Q: A glutamate on one of the target's helices borders a nonpolar patch and an exposed strand. What protein is this, and what faces it?

A: It is a CinA C-terminal domain-containing protein from Mycobacteriales, possibly just one domain, paired with a 65-residue minibinder. Every structure and binding effect here is computed, and none is measured.

Q: These are the starting sequences.

Target: MARLLAARVVDVLGERSETVAFCESLTAGLASATLADIPGASRVLKGGFVTYATESKASVAGVPADVLATEGPVAASTAEAMAGGVREAFGSTFGVSLTGVAGPEPQDGHPVGEVFVAVSGPRGCVAKPASMGEIVEVLGSVGGSFSQIKIGSEDTVGLSGSRAEIRLQSVIVAYSRLLQAVG

Binder: NDDVDENGVVIFTIKQFQIFLSLISGLINQDEAEKKAKELGVDIERVFNKLIRVFGVSSVEEALQ

The two are predicted to dock like this:
């Protein structure tokens, strides 16, 4: 699924002569690398930051020190500043940020699976938490067999799974939200 | 404990969907999915039956191709 969306990102941005850069915390380069696996990615992928340590979010991505002090590394405002920072640094059409808790342990009172994804672009910035319900919706938008699934009665809050699963889910959300921001 | 709703839509629990998504994404194979199901307290055969139903195929191997 991530590769399907990555190919879609390359096609859509490439046709529009638009570009993206990623500011990655928990995904540590996975969003950039997965996009780079697609032939033609060099036309759309400008680059990115891996701001894995909290302090690097300020020093590398330009997240305001007061935002980090007040909101911490896992917040919508932090994700927004990360996306804006990478967009400015690389001069890309879009900046996309991913920050959150992949686990297996919670971080600073944030549960495993709390992940914020932001997309900064010409029409503004959308920064919000990701959820498993969103993953199901993305899967349904691919169409075919996947339009015939849902999650049961339980409300979804955050992402869910192993460290690797949460990191991959974060990338899926990032690509989906980027595609929504384009079109 | 419903696997399918009145409209034929396949219903996953969050834990079942987690395994399903990891399988179709290639993060884990069938053997790894069985281990994960045991760890999560999930009946893996229900996940496999849902995967077969979603793809309209006769086996898990066929669904994952």
């Amino acid at each position: 699924m991530a590769r399907l969306l990555a190919a879609r990102v390359v096609d859509v941005l490439g046709e529009r002569s638009e570009t993206v850069a990623f500011c990655e915390s928990l995904t540590a380069g996975l969003a950039s690398a997965t996009l780079a696996d697609i032939p033609g990615a060099s036309r759309v992928l400008k680059g990115g930051f891996v701001t894995y340590a909290t302090e690097s979010k300020a020093s590398v991505a330009g997240v305001p020190a007061d935002v980090l002090a007040t909101e911490g590394p896992v917040a919508a405002s932090t994700a927004e500043a990360m996306a804006g920072g990478v967009r400015e640094a690389f001069g890309s059409t879009f900046g996309v940020s991913l920050t959150g808790v992949a686990g297996p342990e919670p971080q600073d009172g944030h549960p495993v699976g709390e992940v914020f994804v932001a997309v900064s672009g010409p029409r503004g910035c959308v920064a919000k938490p990701a959820s498993m319900g969103e993953i199901v919706e993305v899967l349904g938008s691919v169409g075919g067999s996947f339009s015939q699934i849902k999650i049961g009665s339980e409300d979804t809050v955050g992402l869910s799974g192993s460290r690797a699963e949460i990191r991959l889910q974060s990338v899926i959300v990032a690509y989906s939200r980027l595609l929504q921001a384009v079109g | 404990n419903d696997d399918v709703d009145e409209n034929g839509v396949v219903i996953f629990t969050i834990k079942q969907f987690q395994i399903f998504l990891s399988l179709i994404s290639g993060l884990i194979n069938q053997d790894e999915a069985e281990k994960k199901a045991k760890e999560l307290g999930v009946d893996i055969e229900r996940v496999f039956n849902k995967l077969i139903r979603v793809f309209g195929v006769s086996s898990v191997e066929e669904a994952l191709q």

How do they meet?

A: Met1 and residues numbered above 100 belong to the target, all others to the binder. The binder's strand pairs with the target backbone at Gln148, Lys150 and Gly152. Its first helix sets Phe17 and Leu21 against the nonpolar patch, while Gln18, Ser22 and Lys36 engage that glutamate, Glu165. Each candidate is compared with the parent, the best design so far.

Q: What does p.Ile11Val do?

A: Predicted binding is essentially unchanged, so the parent stays. Either strand residue rests against Lys150, suggesting that isoleucine's extra carbon is dispensable.

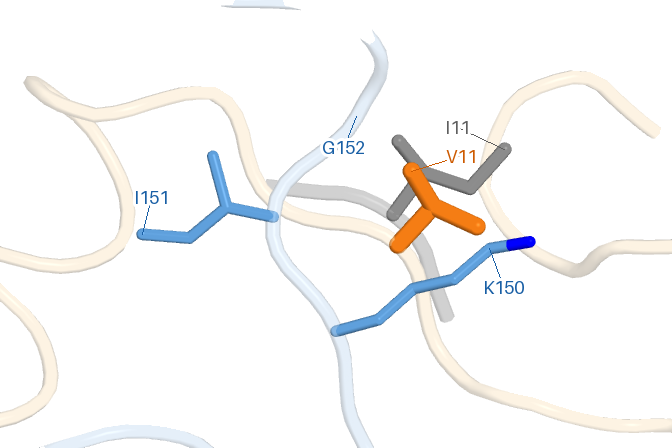
The p.Ile11Val change near Lys150, with the old side chain gray, the new one orange and target residues blue. Each close-up shows one of several predicted models, with close polar atoms joined by dashes; only those that persist from model to model count as bonds in the text.

Q: And p.Gln18Glu?

A: It is predicted to improve binding and becomes the parent. On the first helix, Gln18 hydrogen-bonds to Ser160 and Glu165. Glutamate keeps the Ser160 bond and the contact with Gly161, but trades the Glu165 bond for a nearby like charge. A carboxylate may accept hydrogen bonds from this loop more strongly, though the contacts alone don't explain the gain.

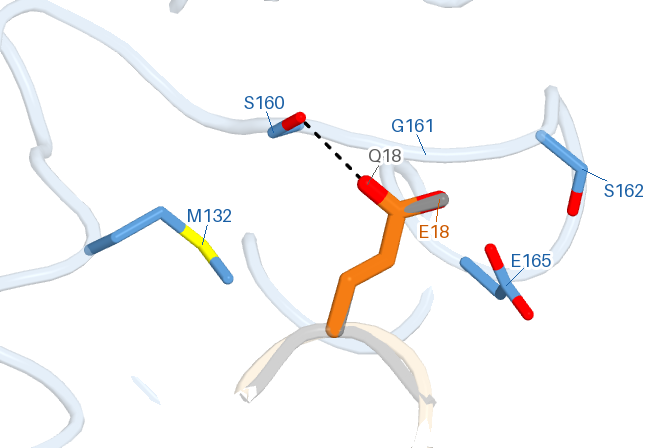
The p.Gln18Glu change beside Ser160, Gly161 and Glu165.

Q: How does p.Leu21Phe fare?

A: The predicted effect is positive, and it carries forward. Leucine, one helical turn along, touches Ile135 and Gln169. Phenylalanine keeps both and adds Met1, Glu165, Leu168 and Ile172, so the broad ring probably fills space that leucine leaves open. Elsewhere, Val54 gains a backbone hydrogen bond to Phe146 as Phe55 loses touch with it.

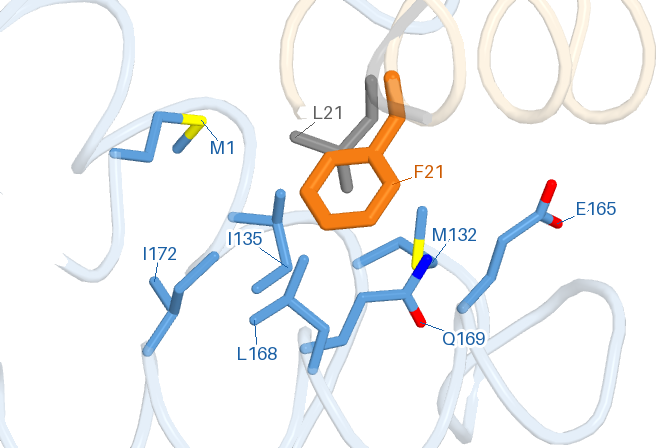
The p.Leu21Phe change among Ile135, Leu168, Gln169 and Ile172.

Q: What about p.Glu18Asp?

A: It is computed to be neutral, and Glu18 stays. The shorter acid loses contact with Gly161 but still hydrogen-bonds to Ser160. An acidic group reaching that serine seems to matter more than chain length.

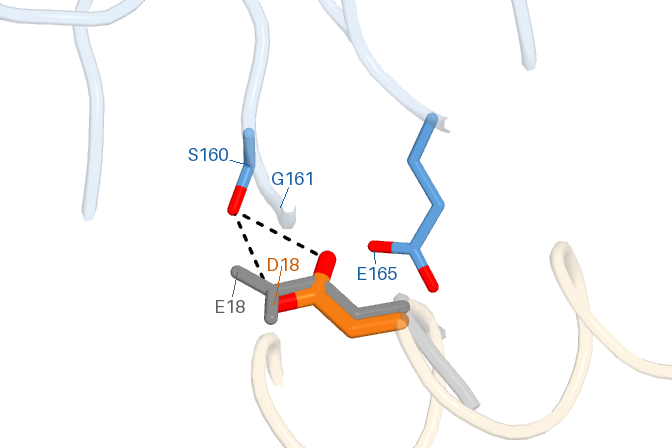
The p.Glu18Asp change near Ser160, Gly161 and Glu165.

Q: What comes of p.Ser22Ala + p.Lys36Arg?

A: The pair is expected to enhance affinity, and both enter the parent. Ala22 gives up serine's hydrogen bond to Glu165 but still sits against it. On the second helix, Arg36 keeps lysine's salt bridge to the same residue. Arginine can grip a carboxylate through two nitrogens, and alanine favors helices, but neither change can be credited alone.

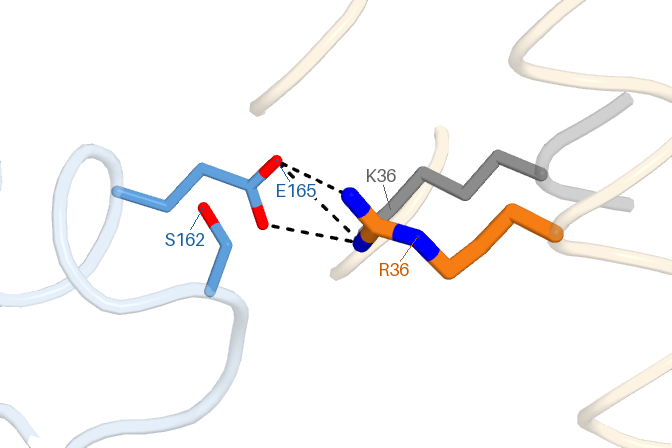
The p.Lys36Arg change beside Ser162 and Glu165.

Q: Does p.Ile14Leu matter?

A: Predicted affinity holds level, so Ile14 remains. Early in the first helix, isoleucine touches Ile151, whereas leucine touches Met132 and makes a backbone hydrogen bond to Glu154. One nonpolar contact apparently substitutes for another.

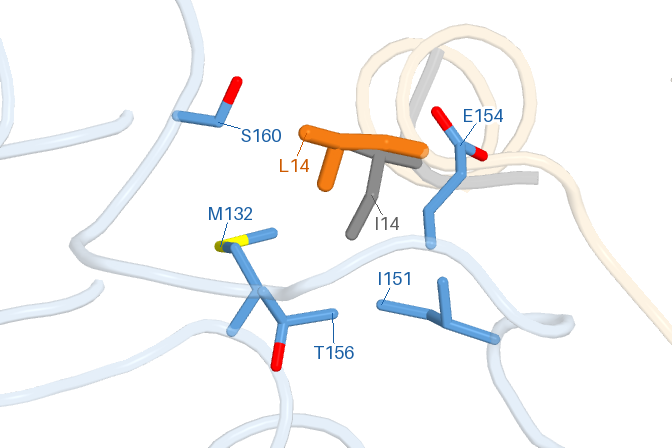
The p.Ile14Leu change near Met132, Ile151 and Glu154.

Q: And p.Leu27Asn?

A: The predicted effect is negligible, and it is not adopted. Both side chains lean on Glu165 from a binder loop, so this spot seems not to require a nonpolar group.

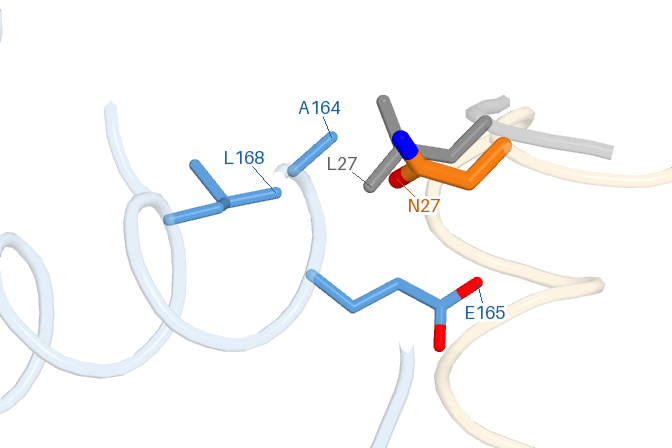
The p.Leu27Asn change near Ala164, Glu165 and Leu168.

Q: How about p.Val10Ile + p.Glu18Lys?

A: This is a far poorer predicted binder and is dropped. Ile10 preserves the strand's backbone bonds to Gln148 and Lys150 and adds contact with Ser147. Lys18 still bonds to Ser160 but leaves Gly161. Since both acids serve at position 18, charge reversal is a plausible cause, despite removing the like charge beside Glu165. The strand change could also contribute.

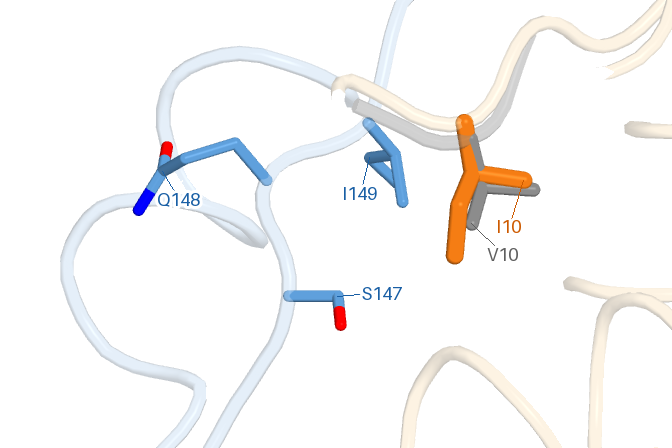
The p.Val10Ile change beside Ser147, Gln148 and Ile149.

Q: What happens with p.Phe20Tyr + p.Ala22Leu?

A: It is computed to be strongly unfavorable, so the parent stands. Phe20 has no lasting target contact, while tyrosine hydrogen-bonds to Ser145 and touches Ile149. Leu22, however, loses alanine's contact with Glu165, Phe17 leaves Ile135, and Glu18 no longer nestles against Ser160. The helix appears to shift at a cost the new contacts cannot repay, and either change could be responsible.

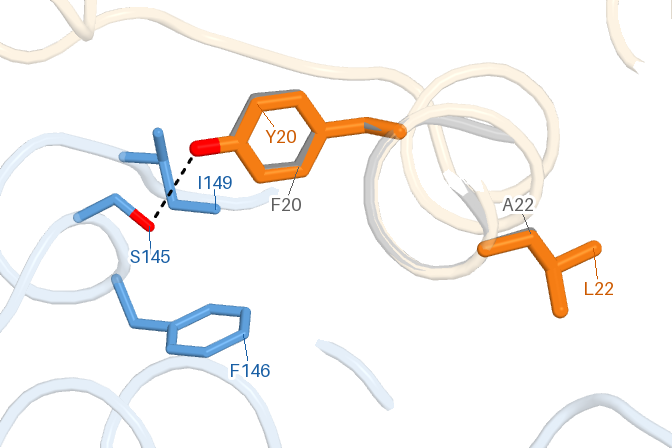
The p.Phe20Tyr + p.Ala22Leu changes near Ser145, Phe146 and Ile149, with the old binder laid onto the new pose.

Q: And p.Phe20Asp by itself?

A: It is expected to reduce affinity, and Phe20 stays. Neither residue holds a consistent contact with the target, so the interface offers no explanation. Perhaps the ring supports the binder's own fold, or aspartate weakens the helix.

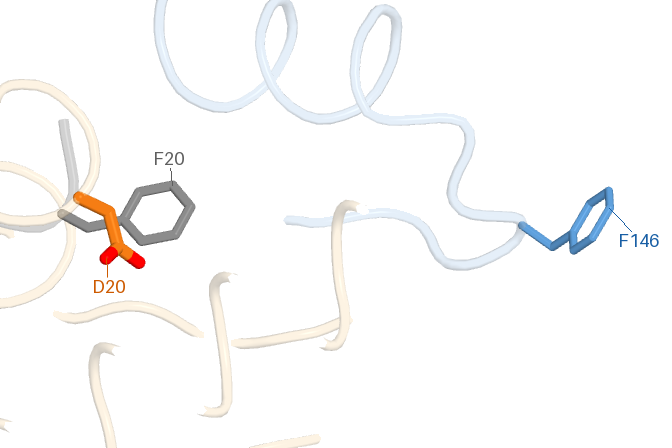
The p.Phe20Asp change, shown with Phe146.

Q: What does p.Val54Thr do?

A: Predicted binding stays about the same, and valine is retained. On the third helix, Val54 touches Phe146 and Ile149. Threonine keeps Ile149 and swaps Phe146 for Ser145, its similar branched shape presumably sufficing.

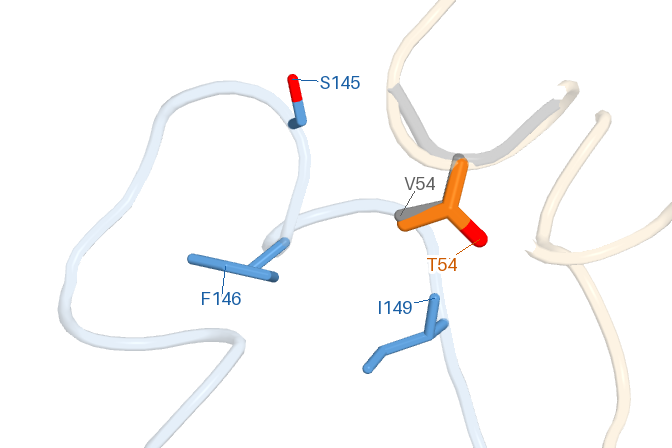
The p.Val54Thr change near Ser145, Phe146 and Ile149.

Q: How does p.Phe17Trp + p.Ala22Glu fare?

A: It is predicted to impair binding severely and is discarded. In the parent, Phe17 lies against Met132, Ile135, Val136, Leu139 and Ile149, and Ala22 against Glu165. The candidate has no reliable modelled placement, so its contacts cannot be read. Tryptophan might be too bulky, or Glu22 might be repelled by Glu165.

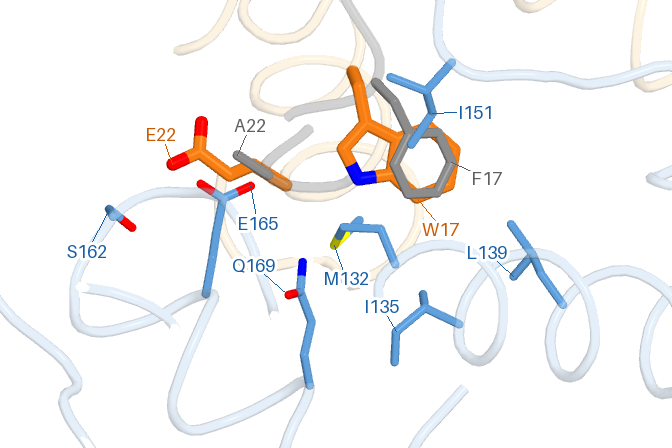
The p.Phe17Trp + p.Ala22Glu changes, shown with Met132, Ile135, Leu139 and Glu165.

Q: What about p.Ala22Asn + p.Ser25Phe?

A: The predicted effect is strongly negative, and neither is kept. Asn22 adds a hydrogen bond to Glu165, and Phe25 reaches Met1 and Leu139 where serine only grazes Leu168. Meanwhile Phe21 loses Glu165, Leu168 and Gln169. The added bulk at one or both positions may pry that ring from its seat.

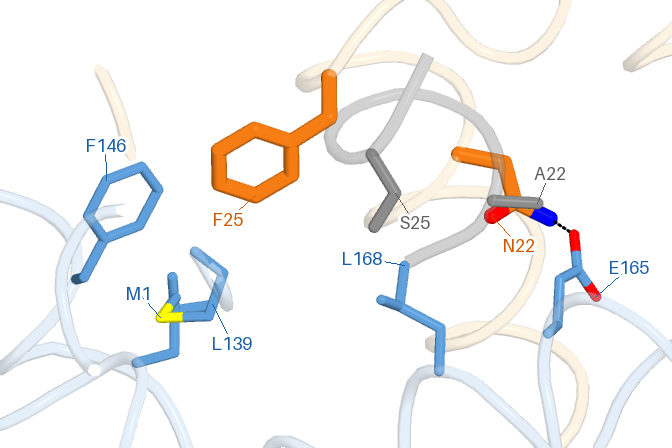
The p.Ala22Asn + p.Ser25Phe changes near Met1, Leu139, Glu165 and Leu168.

Q: And p.Phe21Ile?

A: Predicted binding is greatly impaired, so Phe21 stays. Isoleucine keeps Ile135 and picks up Leu139, but loses Glu165, Leu168, Gln169 and Ile172. With leucine also trailing phenylalanine, this pocket appears to need the ring's reach as well as nonpolar character.

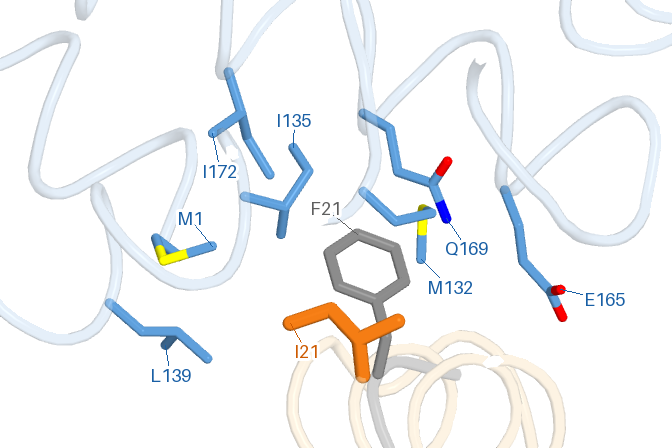
The p.Phe21Ile change among Ile135, Leu139, Gln169 and Ile172.

Q: What comes of p.Asp5Thr?

A: It is computed to be neutral, leaving Asp5 in place. Threonine loses this loop's salt bridge and contact with Lys150, while Val54 gains a backbone hydrogen bond to Ser145. The bridge may be worth little, as is common for ion pairs exposed to water.

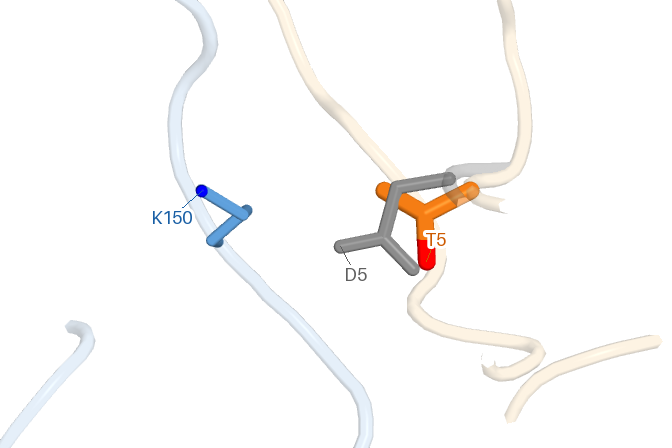
The p.Asp5Thr change, shown with Lys150.

Q: How about p.Ile24Lys?

A: Affinity is expected to stay similar, and the parent stands. Late in the first helix, isoleucine touches Leu139, while lysine lies against Phe146. Its hydrocarbon stem can probably supply a contact while the charged tip stays in water.

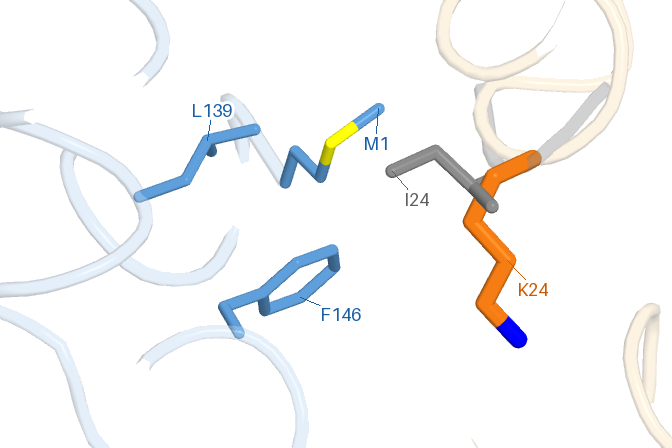
The p.Ile24Lys change near Leu139 and Phe146.

Q: And p.Phe17Tyr + p.Glu18Gly?

A: The combination is computed to be unfavorable and is not kept. Tyr17 retains most of phenylalanine's neighbors but loses Leu139, and Gly18 gives up the contacts with Ser160 and Gly161. A hydroxyl in a nonpolar patch, a missing hydrogen bond or glycine's flexibility could each be costly.

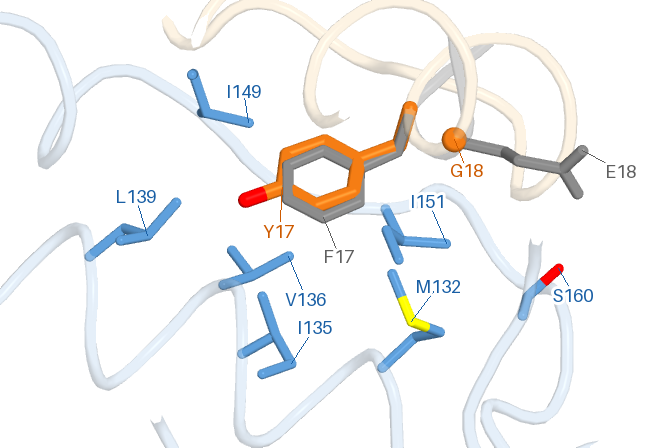
The p.Phe17Tyr + p.Glu18Gly changes near Met132, Ile135, Leu139 and Ser160.

Q: Which design is best overall?

A: The one carrying p.Gln18Glu + p.Leu21Phe + p.Ser22Ala + p.Lys36Arg. It is a far better predicted binder than the start, and its interface is modelled with confidence.

Final binder: NDDVDENGVVIFTIKQFEIFFALISGLINQDEAEKRAKELGVDIERVFNKLIRVFGVSSVEEALQ

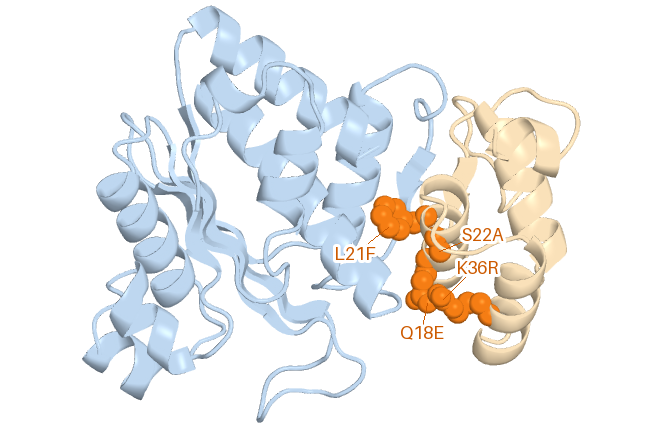
The whole final complex, with the target pale blue, the binder pale orange and side chains that differ from the start as orange spheres.

Q: So what does this target want from a binder?

A: The predictions favor a strand whose backbone pairs with the target at binder positions 10 and 12, beside a helix presenting two phenylalanines. Phe17 covers the patch around Met132, Ile135 and Leu139, and Phe21 reaches Leu168, Gln169 and Ile172. They also favor an acid at position 18 bonded to Ser160, and small Ala22 together with Arg36 around Glu165. Positions 5, 11, 14, 24, 27 and 54 each tolerate the one substitution tried.

The clearest things to avoid are a smaller aliphatic residue at 21 and aspartate at 20. Larger rings at 17, lysine or glycine at 18, and bigger side chains at 22 or 25 also look risky, though each appears only alongside another change. New contacts seem not to pay when they come with the loss of those made by Phe17 and Phe21.